# Tuning a minibinder against a Micromonosporaceae polyketide cyclase family protein

The target, a Micromonosporaceae protein of the polyketide cyclase / dehydrase and lipid transport family: MRTLGIAYHRKVEIAAPAEEVARVLRDVAGWPRWNASVARLDRPASGALTVGETVRLKQHRLPENTWTVTRVDGAGFAWTATSPGVRTTGDHQVRPTGPGRSEATLTLRLDGPFARPTALVGGRLIRRYLDMEADGLRREAERDSAR

The starting design, a 94-residue minibinder: SLEGQIATTEQAIRMYQQEAETIRRIVFAILEAAGSEEEDEEIDEPDDEEEFGGLSPLEIEALILAAVVVELIMEADDLEDIKDELEEELEAAQ

This is the structural model for those sequences.
Amino acid sequence: MRTLGIAYHRKVEIAAPAEEVARVLRDVAGWPRWNASVARLDRPASGALTVGETVRLKQHRLPENTWTVTRVDGAGFAWTATSPGVRTTGDHQVRPTGPGRSEATLTLRLDGPFARPTALVGGRLIRRYLDMEADGLRREAERDSAR
Amino acid sequence: SLEGQIATTEQAIRMYQQEAETIRRIVFAILEAAGSEEEDEEIDEPDDEEEFGGLSPLEIEALILAAVVVELIMEADDLEDIKDELEEELEAAQ
Repeated sequence: MRTLGIAYHRKVEIAAPAEEVARVLRDVAGWPRWNASVARLDRPASGALTVGETVRLKQHRLPENTWTVTRVDGAGFAWTATSPGVRTTGDHQVRPTGPGRSEATLTLRLDGPFARPTALVGGRLIRRYLDMEADGLRREAERDSAR
Repeated sequence: SLEGQIATTEQAIRMYQQEAETIRRIVFAILEAAGSEEEDEEIDEPDDEEEFGGLSPLEIEALILAAVVVELIMEADDLEDIKDELEEELEAAQ
């Protein structure tokens, strides 16, 4: 059976410079503070986020999984996790939209034979968690910028 | 007792995880059988129309069972959260 990938996108406008927003995203150890979907996050490495490192992430109502960083740049980062039958990719990109303003694009892509069943069963939860991430990111980045 | 509730919850978690594993194996067996019944060479570029239709009865069965696997995993994780709360209560009582 040939399967297709399924992608979810969430965009959010943020009253903060893109560099600051991308920095908040790349500081994954800080995610539990502002991302309401995250129950626990364990990052063994320290310093700047680097390609190839792994991070253990537990979100509410979802199994803990290991995410491997696949891209880090000035605009953000991406990482992947695998489970039986599904490869999940999270992508985080930020672009400037004006002085002190930016737009973050949060993407979750599911690939593999379990991608469609996962979307059928958990699609509402996925969209809710992307909303939580977008809202939390905006609040956290705008709080830091107002200092 | 809190210890008894924790043990019962752990047993339930293991049962859900075991059932999910069993069904997952069935899903992959069905998908393998569906591939064996199709002797055509795979086409590299499926049409957009093929993305959402044309599933065989075996593929539909596999999709339904895979959704059950996902639901069982999510239920086991809900129970893990409950177990964590019970363990915190036990520590506080000691």

The site on the target included a strand from G5 to H9, a helical stretch from R116 to R127, and loops carrying R61, L62, P63 and F114. All structures and outcomes here were computed, and none was backed by experiment.

## The binder's third helix and strand

Round 1 tried A67M in the third helix of the starting design, whose placement on the target was too uncertain to assign contacts. After this mutation, the binder was predicted to bind more loosely. Its placement remained uncertain, leaving the loss unexplained.

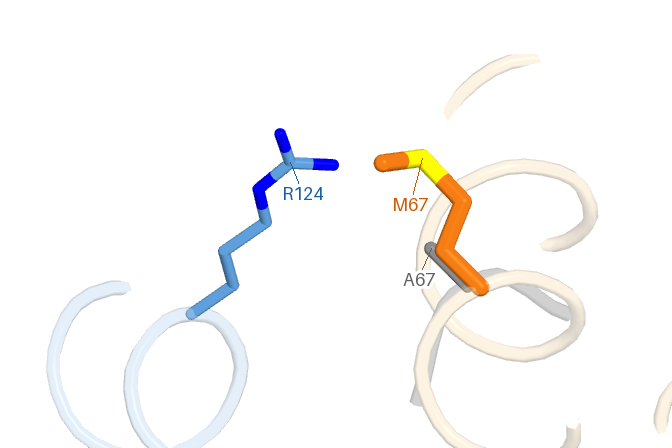
A67M near target R124, with the old binder laid onto the new pose, the old side chain gray, the new one orange and target residues blue. Dashes in these pictures mark polar contacts in a single prediction; the description keeps to bonds found in a majority of the models.

Round 2 shortened an acidic side chain in the binder's strand with E42D, again without reliable starting contacts. Predicted affinity was essentially unchanged. The binder still had no dependable position, and the mutation was not kept.

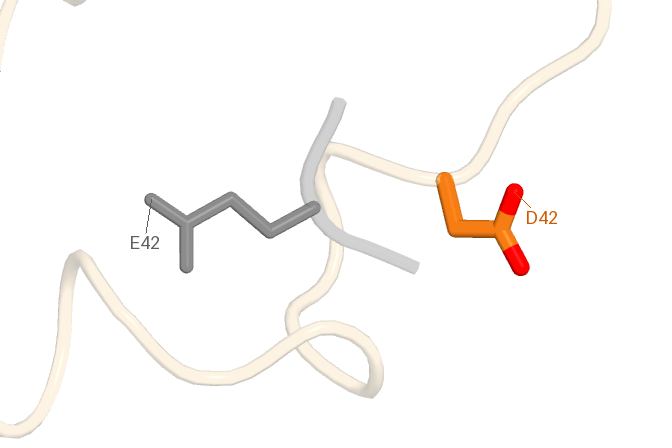
E42D, with the old binder laid onto the new pose and no target residue close enough to draw.

Round 3 placed L63P in the third helix, where the leucine's partners were unknown. For this variant, computed affinity fell. No trustworthy complex emerged, although proline's tendency to disrupt helices offered a possible reason.

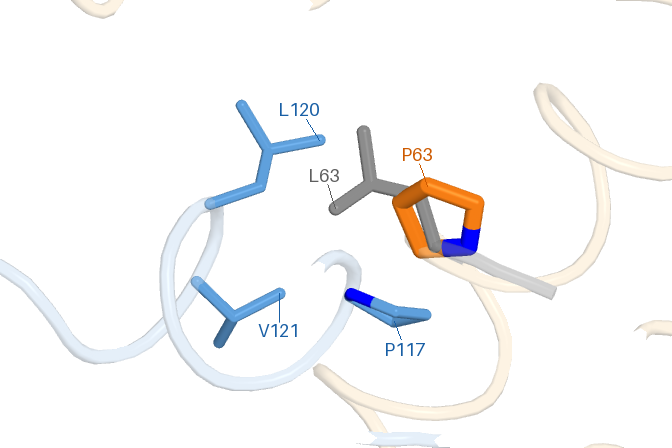
L63P near target P117, L120 and V121, with the old binder overlaid on the new pose.

Round 4 introduced V70Y in the same helix, at another position without assignable contacts. Versus the running best, it was predicted to bind worse. The model was too uncertain to say why, and the starting design stayed in place.

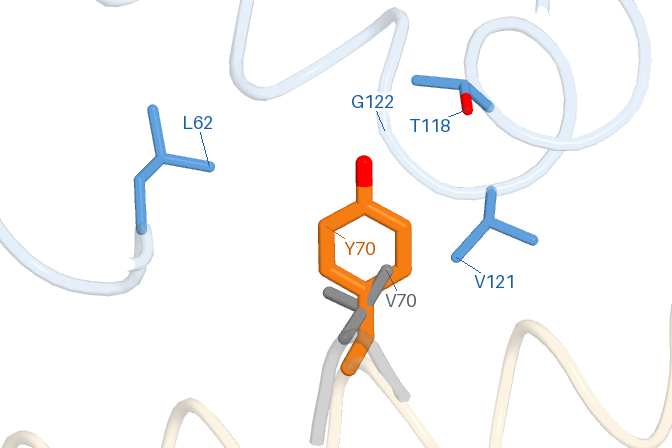
V70Y near target L62, T118, V121 and G122, with the old binder overlaid on the new pose.

## Around the target's helix

Round 5 made E51L in the binder's second helix, where the glutamate had no established partners. In comparison to the running best, the variant showed a large gain in predicted affinity and replaced it. The complex was now well defined: L51 rested against target R116, A119 and L120, and its backbone hydrogen-bonded to R116. Leucine probably suited this largely nonpolar patch, where burying a carboxylate would be costly.

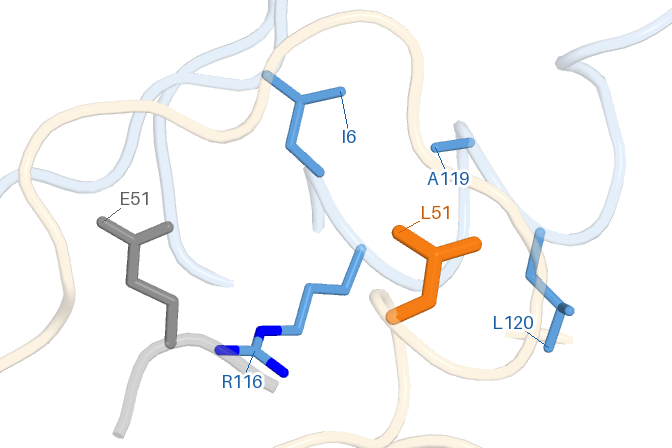
E51L near target I6, R116, A119 and L120, with the old binder overlaid on the new pose.

Round 6 tested A67Y, enlarging a third-helix alanine that only grazed target P117, L120 and V121. The variant's modelled binding fell far short of the running best. Y67 packed against L120 and V121, while binder L51, L63 and M74 gained contacts with target I6, M1 and V121, respectively. Despite these additions, the ring may have been too bulky for the helices to sit well together.

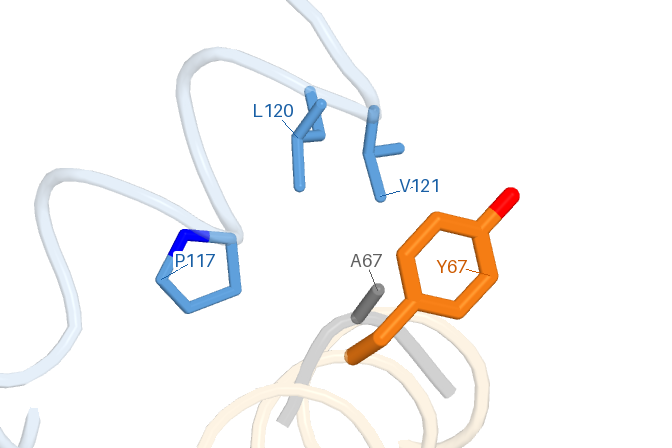
A67Y beside target P117, L120 and V121.

Round 7, L51A, trimmed the leucine lying against target R116, A119 and L120. After this mutation, the binder was expected to bind much more loosely. A51 kept the backbone hydrogen bond but lost the packing, the likely cause. Elsewhere, the binder gained contacts with target M1 and T3, while its E42 lost target G5 and its E45 lost target H9.

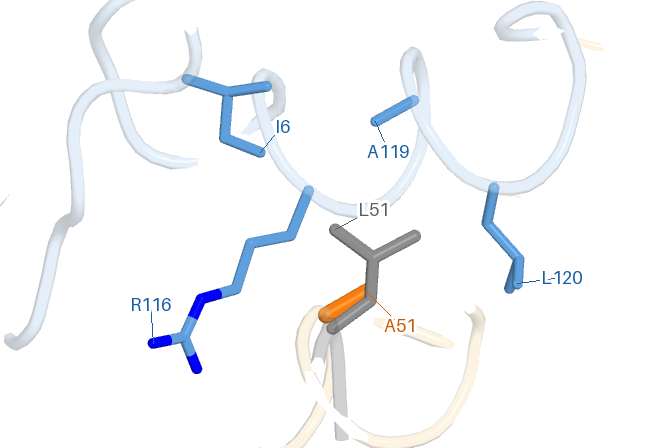
L51A beside target I6, R116, A119 and L120.

Round 8 made L55V in a binder loop, where leucine leaned on target R116. Predicted affinity was reduced. Valine scarcely reached R116, suggesting that leucine's length mattered, and binder D44 also lost its hydrogen bond to target H9.

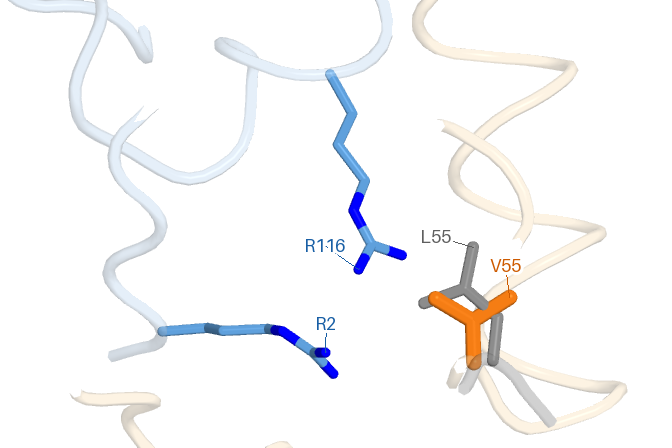
L55V with target R2 and R116.

## The paired strands and the charged contacts

Round 9 tried E42V in the binder's strand, where glutamate lay against target G5 and A7. For this variant, computed affinity rose, and E42V joined E51L in the running best. Valine touched the same residues, so the contacts alone did not explain the gain. Its branched, nonpolar side chain may have steadied the strand and better matched these small, uncharged neighbors.

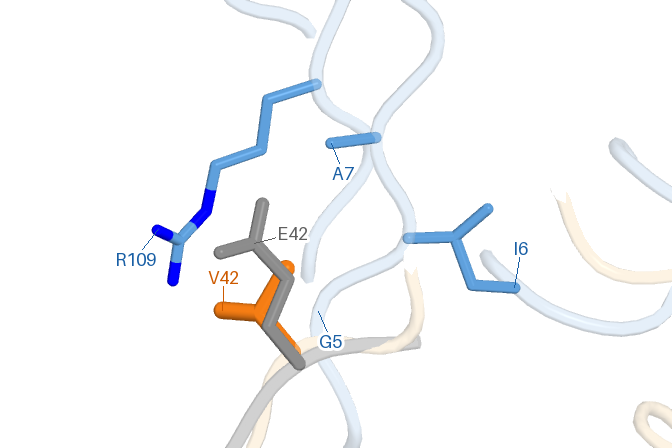
E42V with target G5, I6, A7 and R109.

Round 10 moved along the strand to I43E. The isoleucine packed against target L4 and paired backbone to backbone with G5 and A7. Versus the running best, I43E was predicted to bind worse. Those contacts persisted, and binder L63 picked up target M1, but a charged side chain was probably a poor partner for L4.

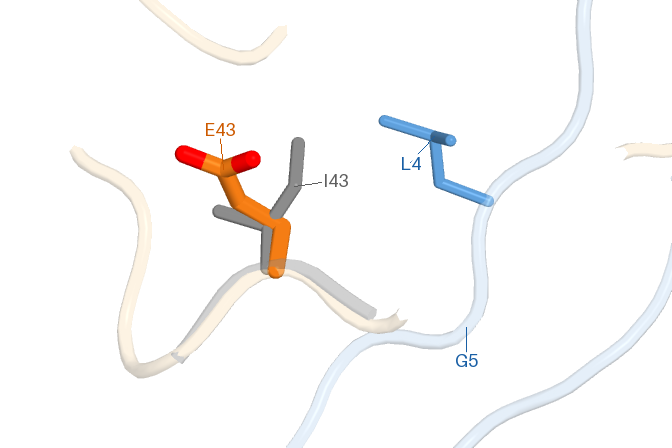
I43E beside target L4 and G5.

Round 11, D78Q, neutralized a third-helix aspartate that touched target R61 and formed a salt bridge with it. Compared with the running best, the binder showed no appreciable change in predicted affinity, and D78 stayed. Glutamine made no lasting target contact, while binder R24 gained one with target F114. The salt bridge apparently contributed little, as is common where water competes for the charges.

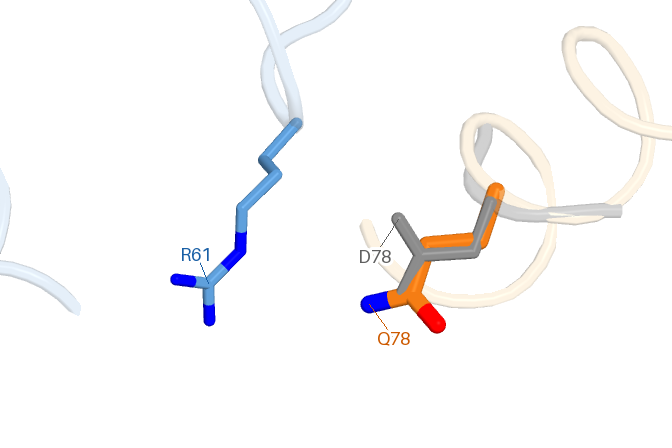
D78Q beside target R61.

Round 12 placed E45L in the loop after the binder's strand. The glutamate paired its backbone with target A7, lay against Y8, hydrogen-bonded to the backbone of H9 and formed a salt bridge with R127. The variant's predicted binding greatly underperformed the running best. Leucine retained the A7 and Y8 contacts but lost those with H9 and R127, suggesting that this carboxylate's polar interactions were important.

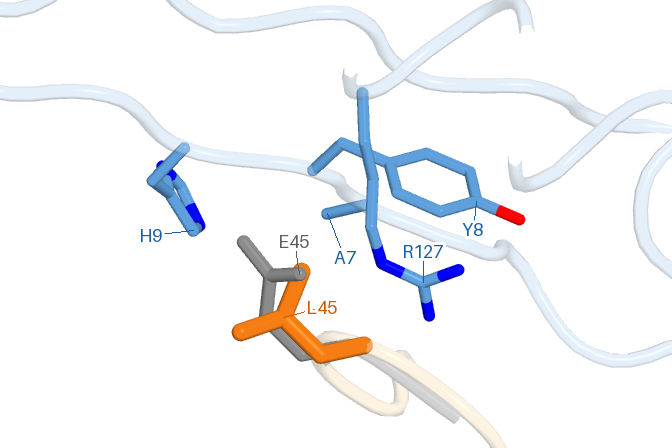
E45L with target A7, Y8, H9 and R127.

Round 13 tested I43V, shortening the strand residue that touched target L4 and paired with G5 and A7. After this mutation, the binder was expected to bind about as before, and I43 was retained. Valine preserved those contacts, and binder L63 again reached target M1. A smaller branched hydrocarbon seemed sufficient beside L4.

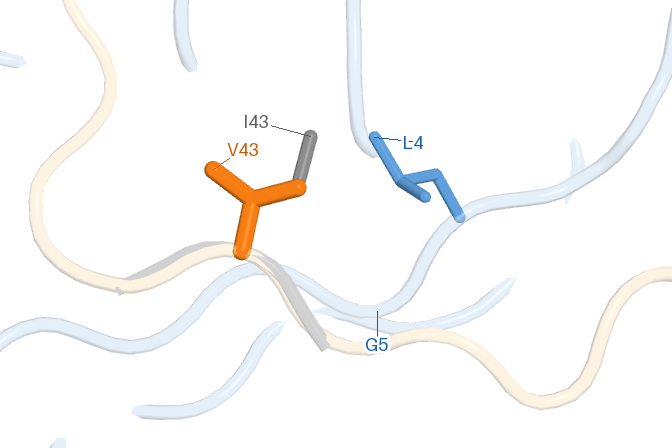
I43V beside target L4 and G5.

## The helices and neighboring loops

Round 14 introduced M74F in the third helix, where methionine only brushed target R61, L62, V121 and L125. Predicted affinity improved, and the mutation was carried forward. F74 settled against target L62, P63 and V121, and binder R24 gained contact with target F114. The rigid ring probably filled the space between the target's loop and helix better than flexible methionine.

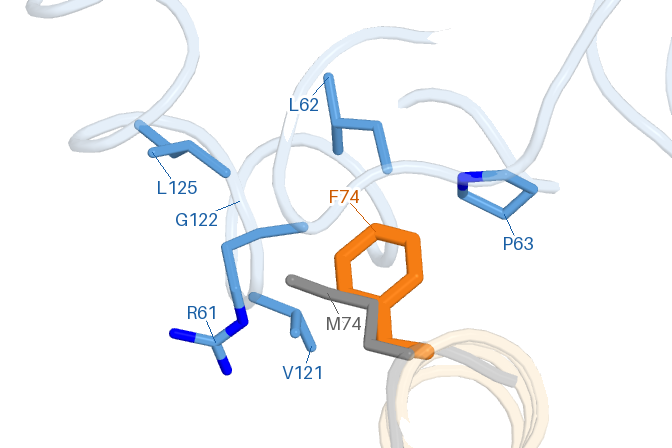
M74F among target R61, L62, P63, V121, G122 and L125.

Round 15, L51Y, put a ring in place of the leucine on target R116, A119 and L120. For this variant, modelled affinity fell sharply relative to the running best. Tyrosine kept the backbone bond to R116 and the packing on A119 and L120, and added a hydrogen bond to the backbone of A119. It no longer packed against R116, however, suggesting a poorer fit that the extra bond could not offset.

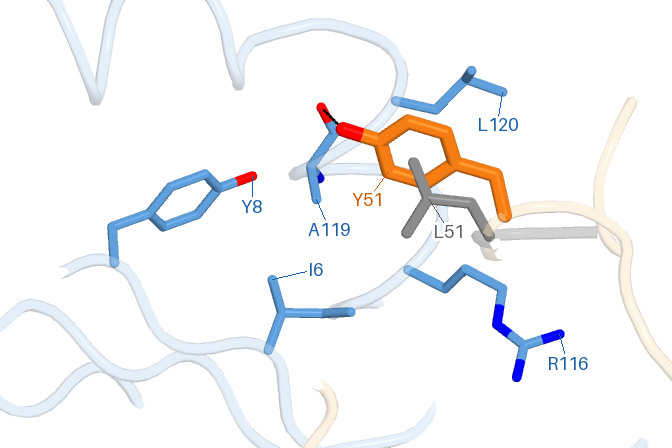
L51Y with target I6, Y8, R116, A119 and L120.

Round 16 made A66G, removing a third-helix methyl group that sat against target F114 and P117. Versus the running best, A66G was predicted to bind better, and it was kept. Glycine only skimmed those residues, while binder S36 lost target M1 and binder E39 lost its packing and salt bridge with target R2. These losses did not explain the gain, though removing the methyl may have eased crowding.

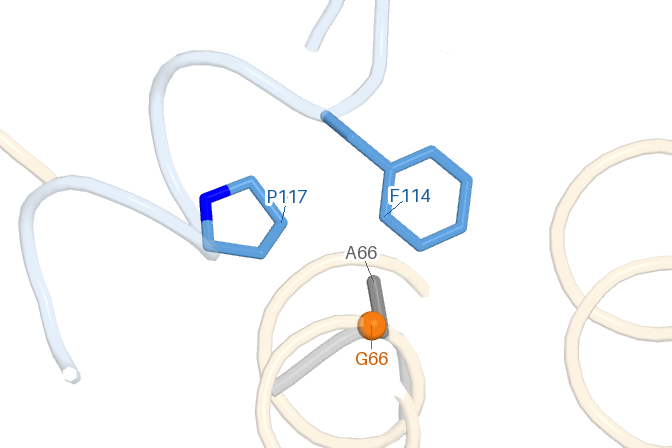
A66G beside target F114 and P117.

Round 17 tried G53E at a binder loop position whose backbone hydrogen-bonded to target R116. In comparison to the running best, computed affinity was about level, and G53 stayed. The bond survived, presumably because it needed no particular side chain. Binder E37 and E39 gained contacts with target T3 and R2, respectively, without evident benefit.

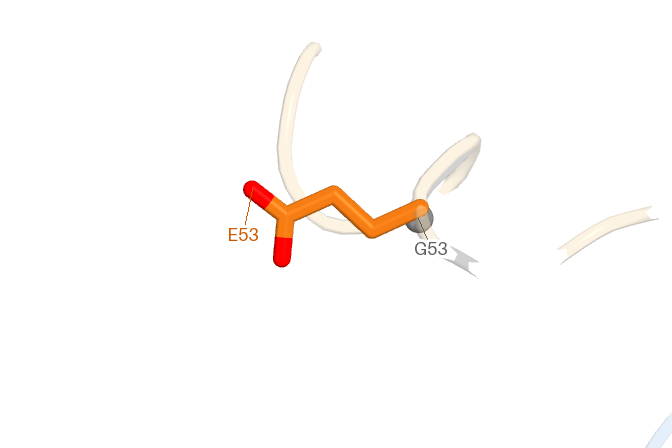
G53E, with no target residue close enough to draw.

Round 18 tested L51T, exchanging the leucine on target R116, A119 and L120 for a smaller, polar residue. The variant's predicted binding lagged far behind the running best. Threonine kept only the backbone bond to R116, and binder D48 lost target L120, although binder E39 gained target R2. Like alanine, threonine was probably too short to cover the patch.

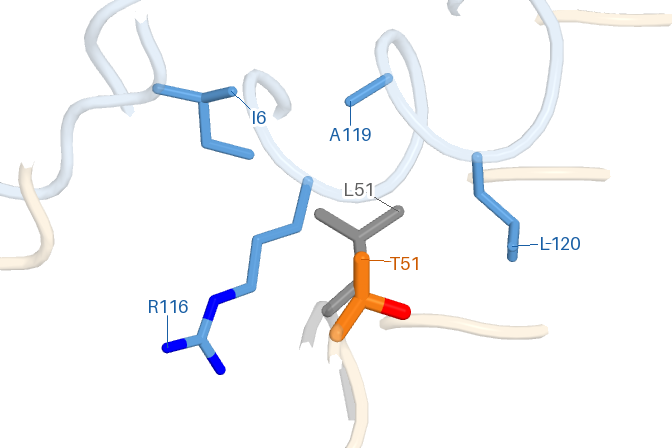
L51T beside target I6, R116, A119 and L120.

## The whole interface

The best design overall carried E42V+E51L+A66G+M74F. It had a confidently modelled interface and was predicted to bind far better than the start.

Its sequence: SLEGQIATTEQAIRMYQQEAETIRRIVFAILEAAGSEEEDEVIDEPDDEELFGGLSPLEIEALILGAVVVELIFEADDLEDIKDELEEELEAAQ

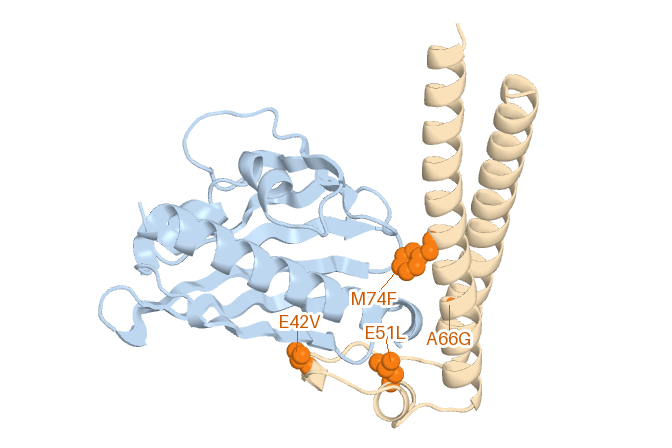
The final complex, with the target pale blue, the binder pale orange and side chains that differ from the start as orange spheres.

The predictions most strongly favored leucine at binder position 51, against target R116, A119 and L120, and glutamate at 45, reaching target H9 and R127. Along the binder's strand, paired with target G5 and A7, they favored branched, nonpolar side chains: valine at 42 and isoleucine or valine at 43. They also preferred leucine at 55 against target R116, phenylalanine at 74 against target L62, P63 and V121, and glycine at 66 facing target F114 and P117. Binder positions 53 and 78 tolerated the mutations tried.

The predictions argued against smaller, charged or aromatic replacements for binder L51, a nonpolar replacement for E45, an acid at 43 and bulk at 67. Proline at 63 and tyrosine at 70 were also disfavored, though those comparisons came from uncertain complexes.